The surface this nanobody covers is made mostly of helices, with oily and aromatic side chains lying among charged and polar ones. It belongs to an AraC family multidrug resistance transcriptional activator from Breznakia, and the sequence used here may be just one domain of that protein.

The target: MPVQVKQFMVDWVKQHVASTPTLDEMAHAVGYSTYYCSRHFKELTGMTYKVYVSKCKLEAIASELIMTNETITVIAQRYGYASSDVLSRAFYKQYQKSPSAYRKQYMDIKGA

The starting nanobody: EVQLVESGGGLVQAGGSLRLSCVASGITDFYFLNAWYRQPPGNERDWVATIGGDRTKYADSVKGRFTVSRDNAKNTLYLQMNSLEPEDTATYYCWDFSNQIWGQGTLVTVSS

A model of the two together, with the target as the first chain:
Amino acid sequence: MPVQVKQFMVDWVKQHVASTPTLDEMAHAVGYSTYYCSRHFKELTGMTYKVYVSKCKLEAIASELIMTNETITVIAQRYGYASSDVLSRAFYKQYQKSPSAYRKQYMDIKGA
Amino acid sequence: EVQLVESGGGLVQAGGSLRLSCVASGITDFYFLNAWYRQPPGNERDWVATIGGDRTKYADSVKGRFTVSRDNAKNTLYLQMNSLEPEDTATYYCWDFSNQIWGQGTLVTVSS
């Protein structure tokens, strides 16, 4: 797979992360089969497509926490988490902080 | 290994301009949310500006004078500082929210 196509896959996912895009949707957008994209996506990123999308969702959520005053419940709903508790567990695994603690830390730094 | 290296600091006359750069190395994903902070001599680190997606935010003290921007192809974050004042004297740090790391800092000194 050409390097440019691998970069396009990653960039496309980041641009569409809020919709929780499926592998099929990404593959259609880049013009390749789902099987081909699935195999080469792991080679490029070191992780499966589903894991990568989850990582990108959590990064987008971190941005929402810093850039908006939205509640954790609203953010969880926006990104397709069943509840704020489900989001908080996933977020803690990646950031070692709850969403509330993450926001408070960066709001305190910003306000100081 | 992920590293952020700031550059572009120096001595500048009040009213002058300076552009800071923060180059990321060892990063396998793009910047999602990045910020500039500054630490005036003998004071705590203060937030300056944040860029996430297509949004930017600025501290009131720099609004209208500073512009944060990003070149994802170069993994580089910029801070354009115009109409500099002695109160802008500080060590400037970049911050990457995704990897939770600081750069080493670059000193800006604004003389009257």

Nothing here is measured at the bench: the structures are predicted, and each outcome reflects how the predicting model scores the interface. Residues are numbered sequentially along each chain, not by an antibody scheme.

At the start, the binder's CDR1 loop meets the target through Asp29, Phe32 and Leu33. Thr50, Arg55 and Lys57 of CDR2 gather around target Met67, CDR3 contributes Phe97, and the framework residues Tyr37 and Trp47 rest against target Ile109 and Lys110, respectively. Each new design is built from the best one so far, the incumbent, and compared with it.

The first design combines K57F in CDR2 with W95F in CDR3, and it is inferior by the score. In the incumbent, binder Lys57 lies against target Met67 and close to the positive charge of target Lys110, while binder Trp95 makes no consistent contact. Phenylalanine would remove that repulsion, but the model cannot place this variant with confidence, and either change could be responsible. Both are dropped.

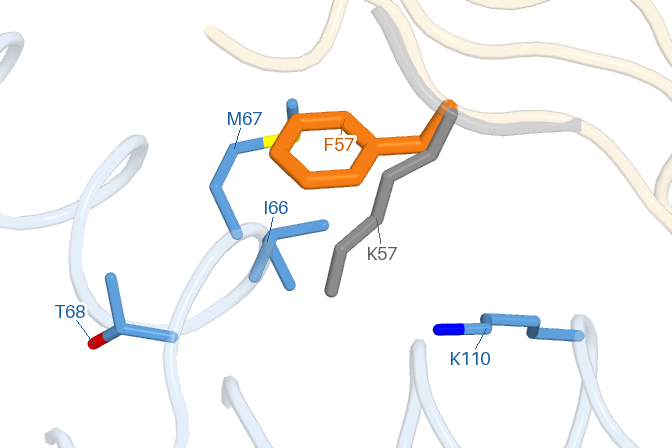
K57F laid onto the incumbent's pose, with the old side chain in gray, the new one in orange and target Ile66, Met67, Thr68 and Lys110 in blue. Only one of the repeated predictions is pictured each time, with dashes for its possible hydrogen bonds; only those that persist from model to model count as bonds in the text.

Pairing F30E in CDR1 with F97L in CDR3 gives an inferior design too. Beforehand, binder Phe30 only grazes target Lys14, and Phe97 sits against target Ile66 and Tyr106. Afterward there is no reliable arrangement to inspect. Two aromatic rings go at once, so this design alone cannot tell us which change matters.

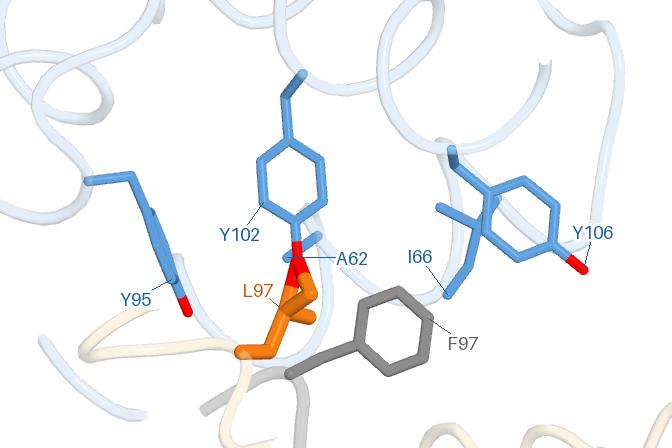
F97L among target Ala62, Ile66, Tyr95, Tyr102 and Tyr106.

With F32D and F97T, the result is inferior by the score. The binder's Phe32 ring normally lies across target Lys14, Cys56 and Glu59. Lysine and glutamate have charged tips, but their carbon stems make a good surface for a ring. Aspartate offers little of that nonpolar contact, and threonine is much smaller than the ring that meets target Ile66 and Tyr106. Lost packing is a plausible cause, though the variant's placement is uncertain.

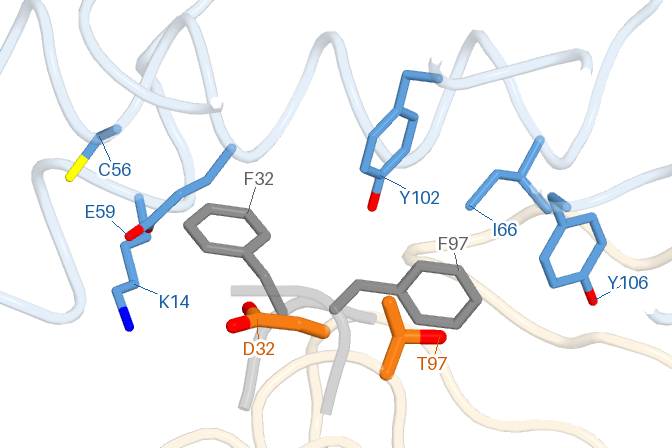
F32D and F97T, with target Lys14, Cys56, Glu59, Ile66 and Tyr106.

L33R, a lone change in CDR1, is inferior to the incumbent. Binder Leu33 nestles against target Ser63, Ile66 and Met67, a largely nonpolar patch. With arginine there, the model finds no convincing way to dock the binder. A long, charged side chain probably suits neither the space nor the chemistry.

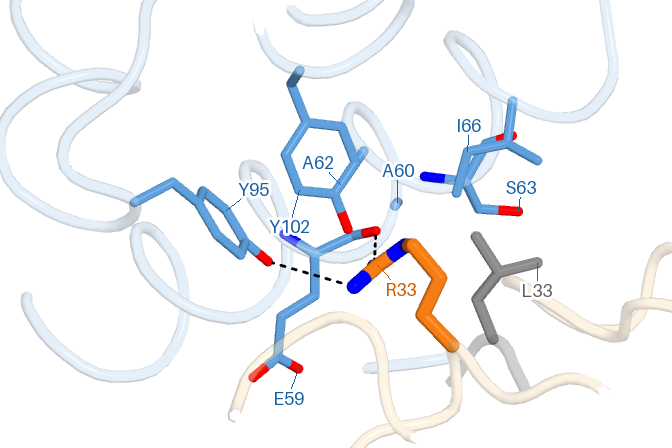
L33R near target Glu59, Ala62, Ser63 and Ile66.

Next come D29E and L33Y, which together are inferior by the score. Binder Asp29 starts in mixed surroundings, forming a salt bridge with target Lys55 while sitting near the negative Glu59. Glutamate keeps that charge on a longer arm, and tyrosine brings a bulky ring to the leucine's patch. Crowding at position 33 is a reasonable guess, but there are no trustworthy new contacts to check it against.

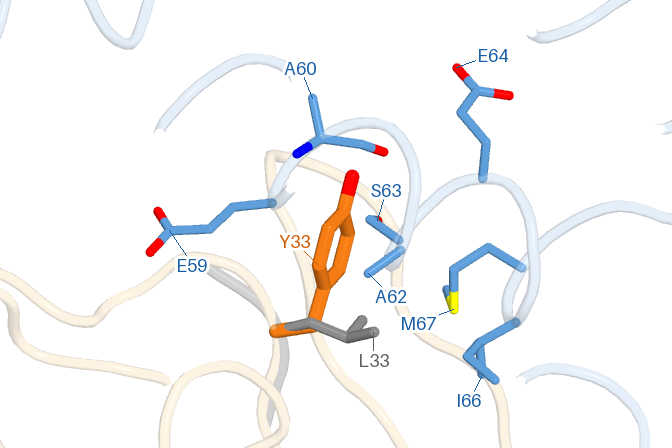
L33Y laid onto the incumbent's pose, beside target Ser63, Ile66 and Met67.

A design carrying D29W and R55F proves inferior, leaving the starting sequence as the incumbent. Tryptophan cannot form Asp29's salt bridge to target Lys55, and phenylalanine replaces the binder arginine that leans on target Met67. Aromatic rings often pair well with methionine, but this complex is too uncertain to show such a pairing, and the two effects cannot be separated.

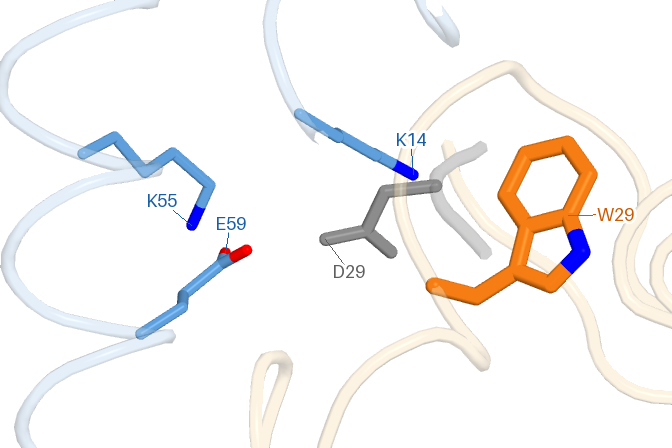
D29W with target Lys14, Lys55 and Glu59.

F97L by itself is superior by the score and becomes the incumbent. Where the phenylalanine meets target Ile66 and Tyr106, the leucine settles against Glu59 and Ala62, and the binder shifts on the target. Hydrogen bonds appear from the backbone of binder Phe32 to target Ser63, and from binder Ser98 to target Glu59. The gain may owe as much to this new seating as to the leucine's own contacts. It also points to F30E as the harmful half of the earlier pair, although Phe30's faint contact does not explain why.

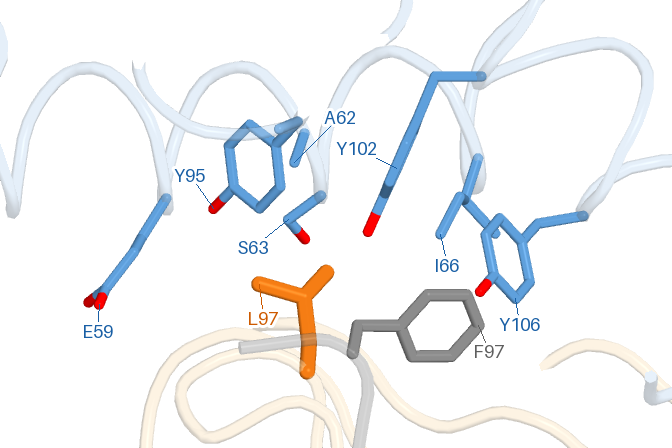
F97L with target Glu59, Ala62, Ser63, Ile66 and Tyr106.

Adding L33H to this new incumbent yields an inferior design. The histidine touches target Ser63 and hydrogen bonds to it, but gives up the leucine's contacts with Ile66 and Met67. The bond from the binder's Phe32 backbone to Ser63 disappears as well. In effect, one hydrogen bond replaces another while nonpolar contact is lost, which looks like a poor trade.

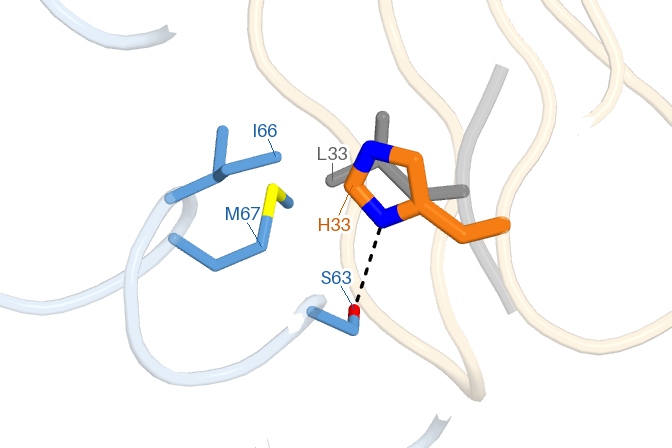
L33H facing target Ser63, Ile66 and Met67.

F32D with L97I is far inferior by the score. In the incumbent, binder Phe32 spreads over target Lys14, Cys56, Glu59 and Ala60, and Leu97 touches Glu59 and Ala62. The model cannot settle on a position for the variant. Aspartate would remove the ring and put a negative charge near target Glu59, making it the likelier culprit. Still, isoleucine branches closer to the backbone than leucine does and could also fit poorly.

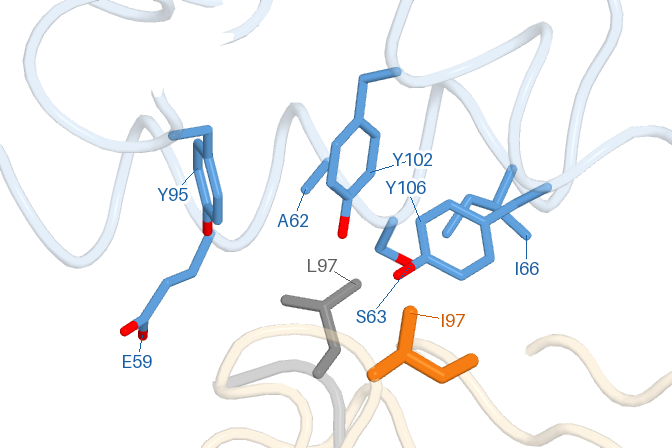
L97I near target Glu59, Ala62, Ser63 and Ile66.

When L33M is combined with G52V in CDR2, the design is inferior to the incumbent. Methionine keeps the leucine's contacts with target Ser63 and Ile66 but misses Met67. Valine only skims Ser63, where glycine skims both Ser63 and Met67. Nearby, binder Tyr31 loses target Lys14, and Phe32 loses both Cys56 and its backbone bond to Ser63. The longer and bulkier side chains may be nudging CDR1 out of place.

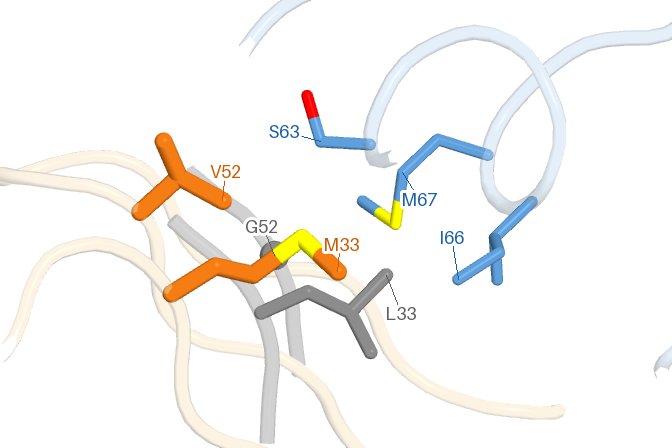
L33M and G52V beside target Ser63, Ile66 and Met67.

Q100W, in CDR3, comes out far inferior by the score. The binder's glutamine rests on target Tyr95, whereas the tryptophan reaches Gln105 and Ile109, and the binder moves. Its Leu97 leaves target Glu59 and Ala62. Its Asp29 regains the salt bridge to target Lys55 along with the repulsion from Glu59, and its Arg55 approaches the like-charged target Arg78. The big ring seems to find contacts at the expense of the wider fit.

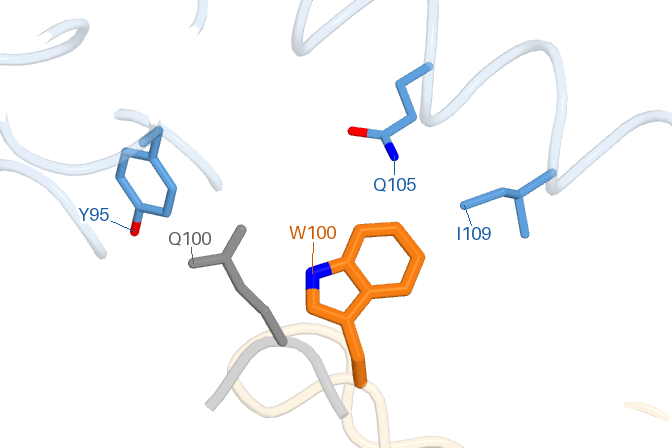
Q100W with target Tyr95, Gln105 and Ile109.

The CDR2 change T56V leaves the design about level with the incumbent. Threonine and valine are similar in shape, and each only brushes target Met67. Exchanging a hydroxyl for a methyl apparently matters little at this fringe of the interface, and the change is not kept.

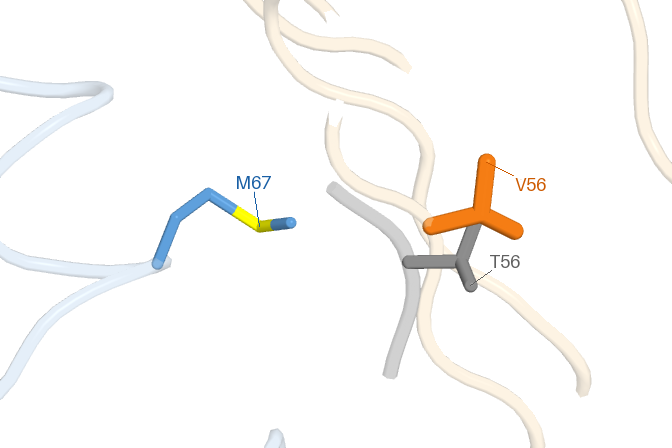
T56V next to target Met67.

Together, K57Y and L97N make a design that is far inferior by the score. In the incumbent, binder Lys57 hydrogen bonds to the backbone of target Ile66 and lies along Met67, while Leu97 covers target Glu59 and Ala62. A stiff tyrosine may be unable to copy the flexible lysine, and asparagine puts a polar amide where a hydrocarbon sits. With no dependable model of the complex, neither explanation can be singled out.

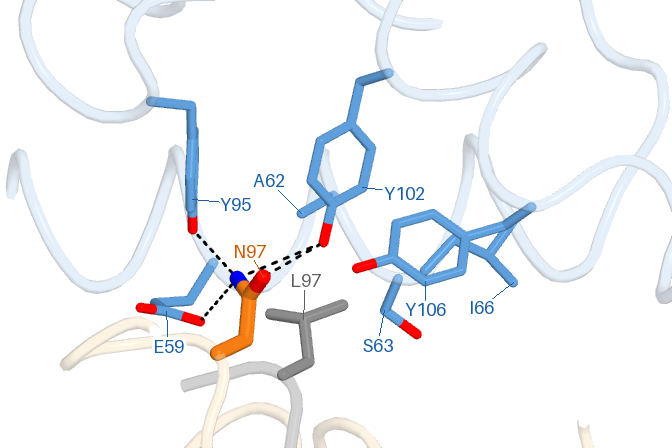
L97N among target Glu59, Ala62, Ser63 and Ile66.

D29P is roughly tied with the incumbent by the score. Since the binder's shift with F97L, Asp29 has only glancing contact with target Gln7 and Lys14, and proline makes no lasting contact at all. The backbone of binder Thr28 gains a hydrogen bond to target Lys14, while Leu97 loses touch with target Glu59. These effects may cancel, and the incumbent stays.

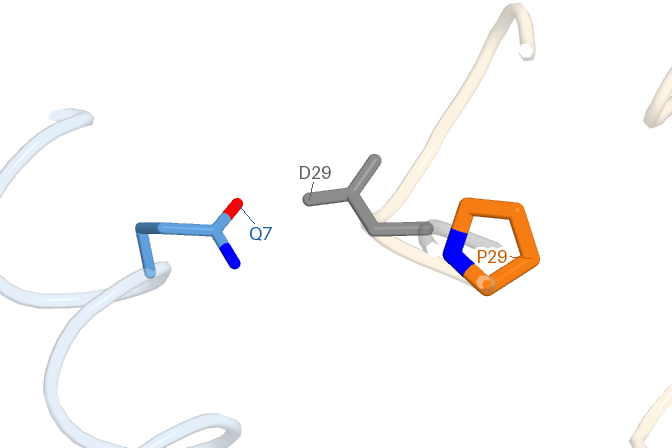
D29P near target Gln7.

L33R, now made alongside the incumbent's Leu97, is far inferior. Binder Leu33 still occupies the patch of target Ser63, Ile66 and Met67, and replacing it again leaves the model unsure where the binder belongs. Seeing the same lone change fail in two backgrounds strengthens the inference that this spot disfavors a large, charged residue.

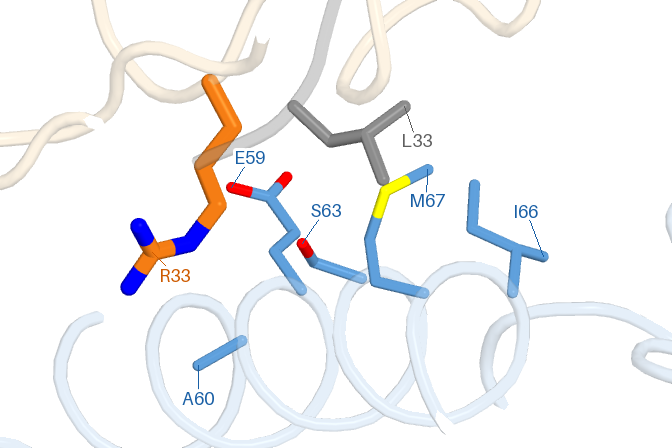
L33R with target Glu59, Ala60, Ser63, Ile66 and Met67.

With D29S, the design is superior by the score and takes over as the incumbent, keeping F97L. In place of aspartate's glancing contacts, serine hydrogen bonds to target Asp11 and makes a backbone hydrogen bond to Lys14. A small, neutral hydroxyl can approach an acid that would repel aspartate, and proline has no such donor, which may explain their different results. Binder Ile27, Phe32 and Arg55 also pick up target Gln7, Val17 and Thr68, respectively, although Leu97 loses target Glu59 and Gln100 loses target Tyr95.

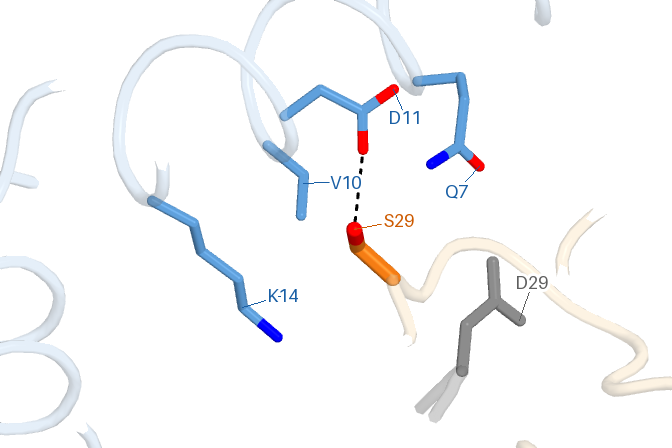
D29S with target Gln7, Val10, Asp11 and Lys14.

Combining L33A with L97F produces a design superior to the incumbent, and both changes are kept. Binder Ala33 touches only target Ser63, releasing Ile66 and Met67. Position 97 trades leucine's contacts with target Ala62 and Ser63 for the restored ring's contacts with Ile66 and Tyr106. Binder Ser29 loses its hydrogen bond to target Asp11, and Ser98 now rests against target Glu59 without a hydrogen bond. Since Leu33 and Phe97 both reach target Ile66 at the start, shrinking either may let the other sit better. That would fit the earlier gain from F97L, but L33A is never tested alone, so the credit belongs to the pair.

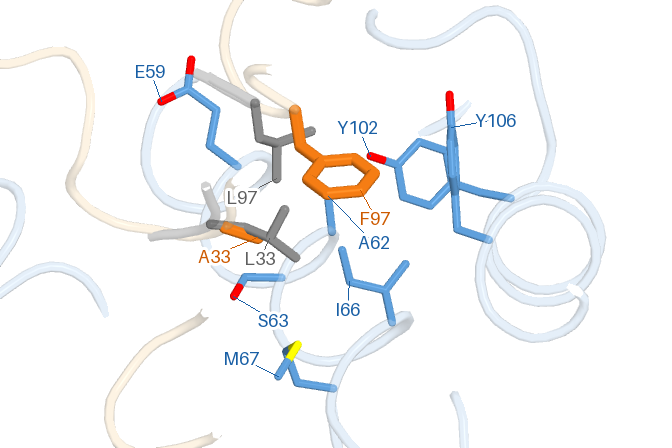
L33A and L97F with target Ala62, Ser63, Ile66, Met67 and Tyr106.

This design is the best overall. Because position 97 has returned to phenylalanine, it differs from the start only by D29S and L33A. It is far superior to the starting nanobody by the score, and its predicted interface is moderately confident.

The final sequence: EVQLVESGGGLVQAGGSLRLSCVASGITSFYFANAWYRQPPGNERDWVATIGGDRTKYADSVKGRFTVSRDNAKNTLYLQMNSLEPEDTATYYCWDFSNQIWGQGTLVTVSS

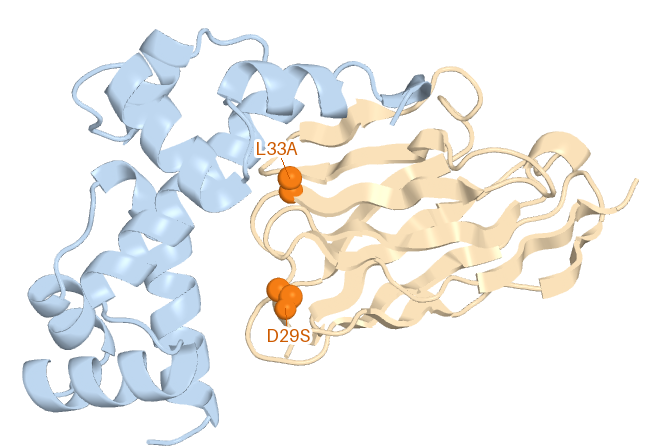
The whole final complex, with the target in pale blue, the binder in pale orange and the D29S and L33A side chains as orange spheres.

Against this target, the predictions favor aromatic rings at a few well-placed positions. In CDR1, binder Phe32 lies across target Lys14, Val17, Glu59 and Ala60, supported by Tyr31 on target Lys14 and Gln15 and by Ile27 on target Val10 and Leu44. In CDR3, they favor a hydrophobic residue at 97: leucine when 33 is leucine, or phenylalanine against target Ile66 and Tyr106 when 33 is alanine. Binder Ser98 and Gln100 add contacts with target Glu59 and Tyr95. The binder's Thr50, Arg55 and Lys57 surround target Met67, with the lysine also bonding to the Ile66 backbone, and framework Trp47 covers target Ile109.

Around those contacts, the predictions favor modest side chains: a small, neutral hydrogen bonder at binder position 29 and a compact, nonpolar residue at 33. They disfavor arginine or histidine at 33, tryptophan at 100 and, apparently, glutamate at 30. On the weaker evidence of paired changes, they also argue against aspartate at 32, tyrosine or methionine at 33, polar residues at 97 and aromatic replacements for Arg55 or Lys57. Above all, they favor side chains that fit together, since a new contact can cost more across the interface than it gains on the spot.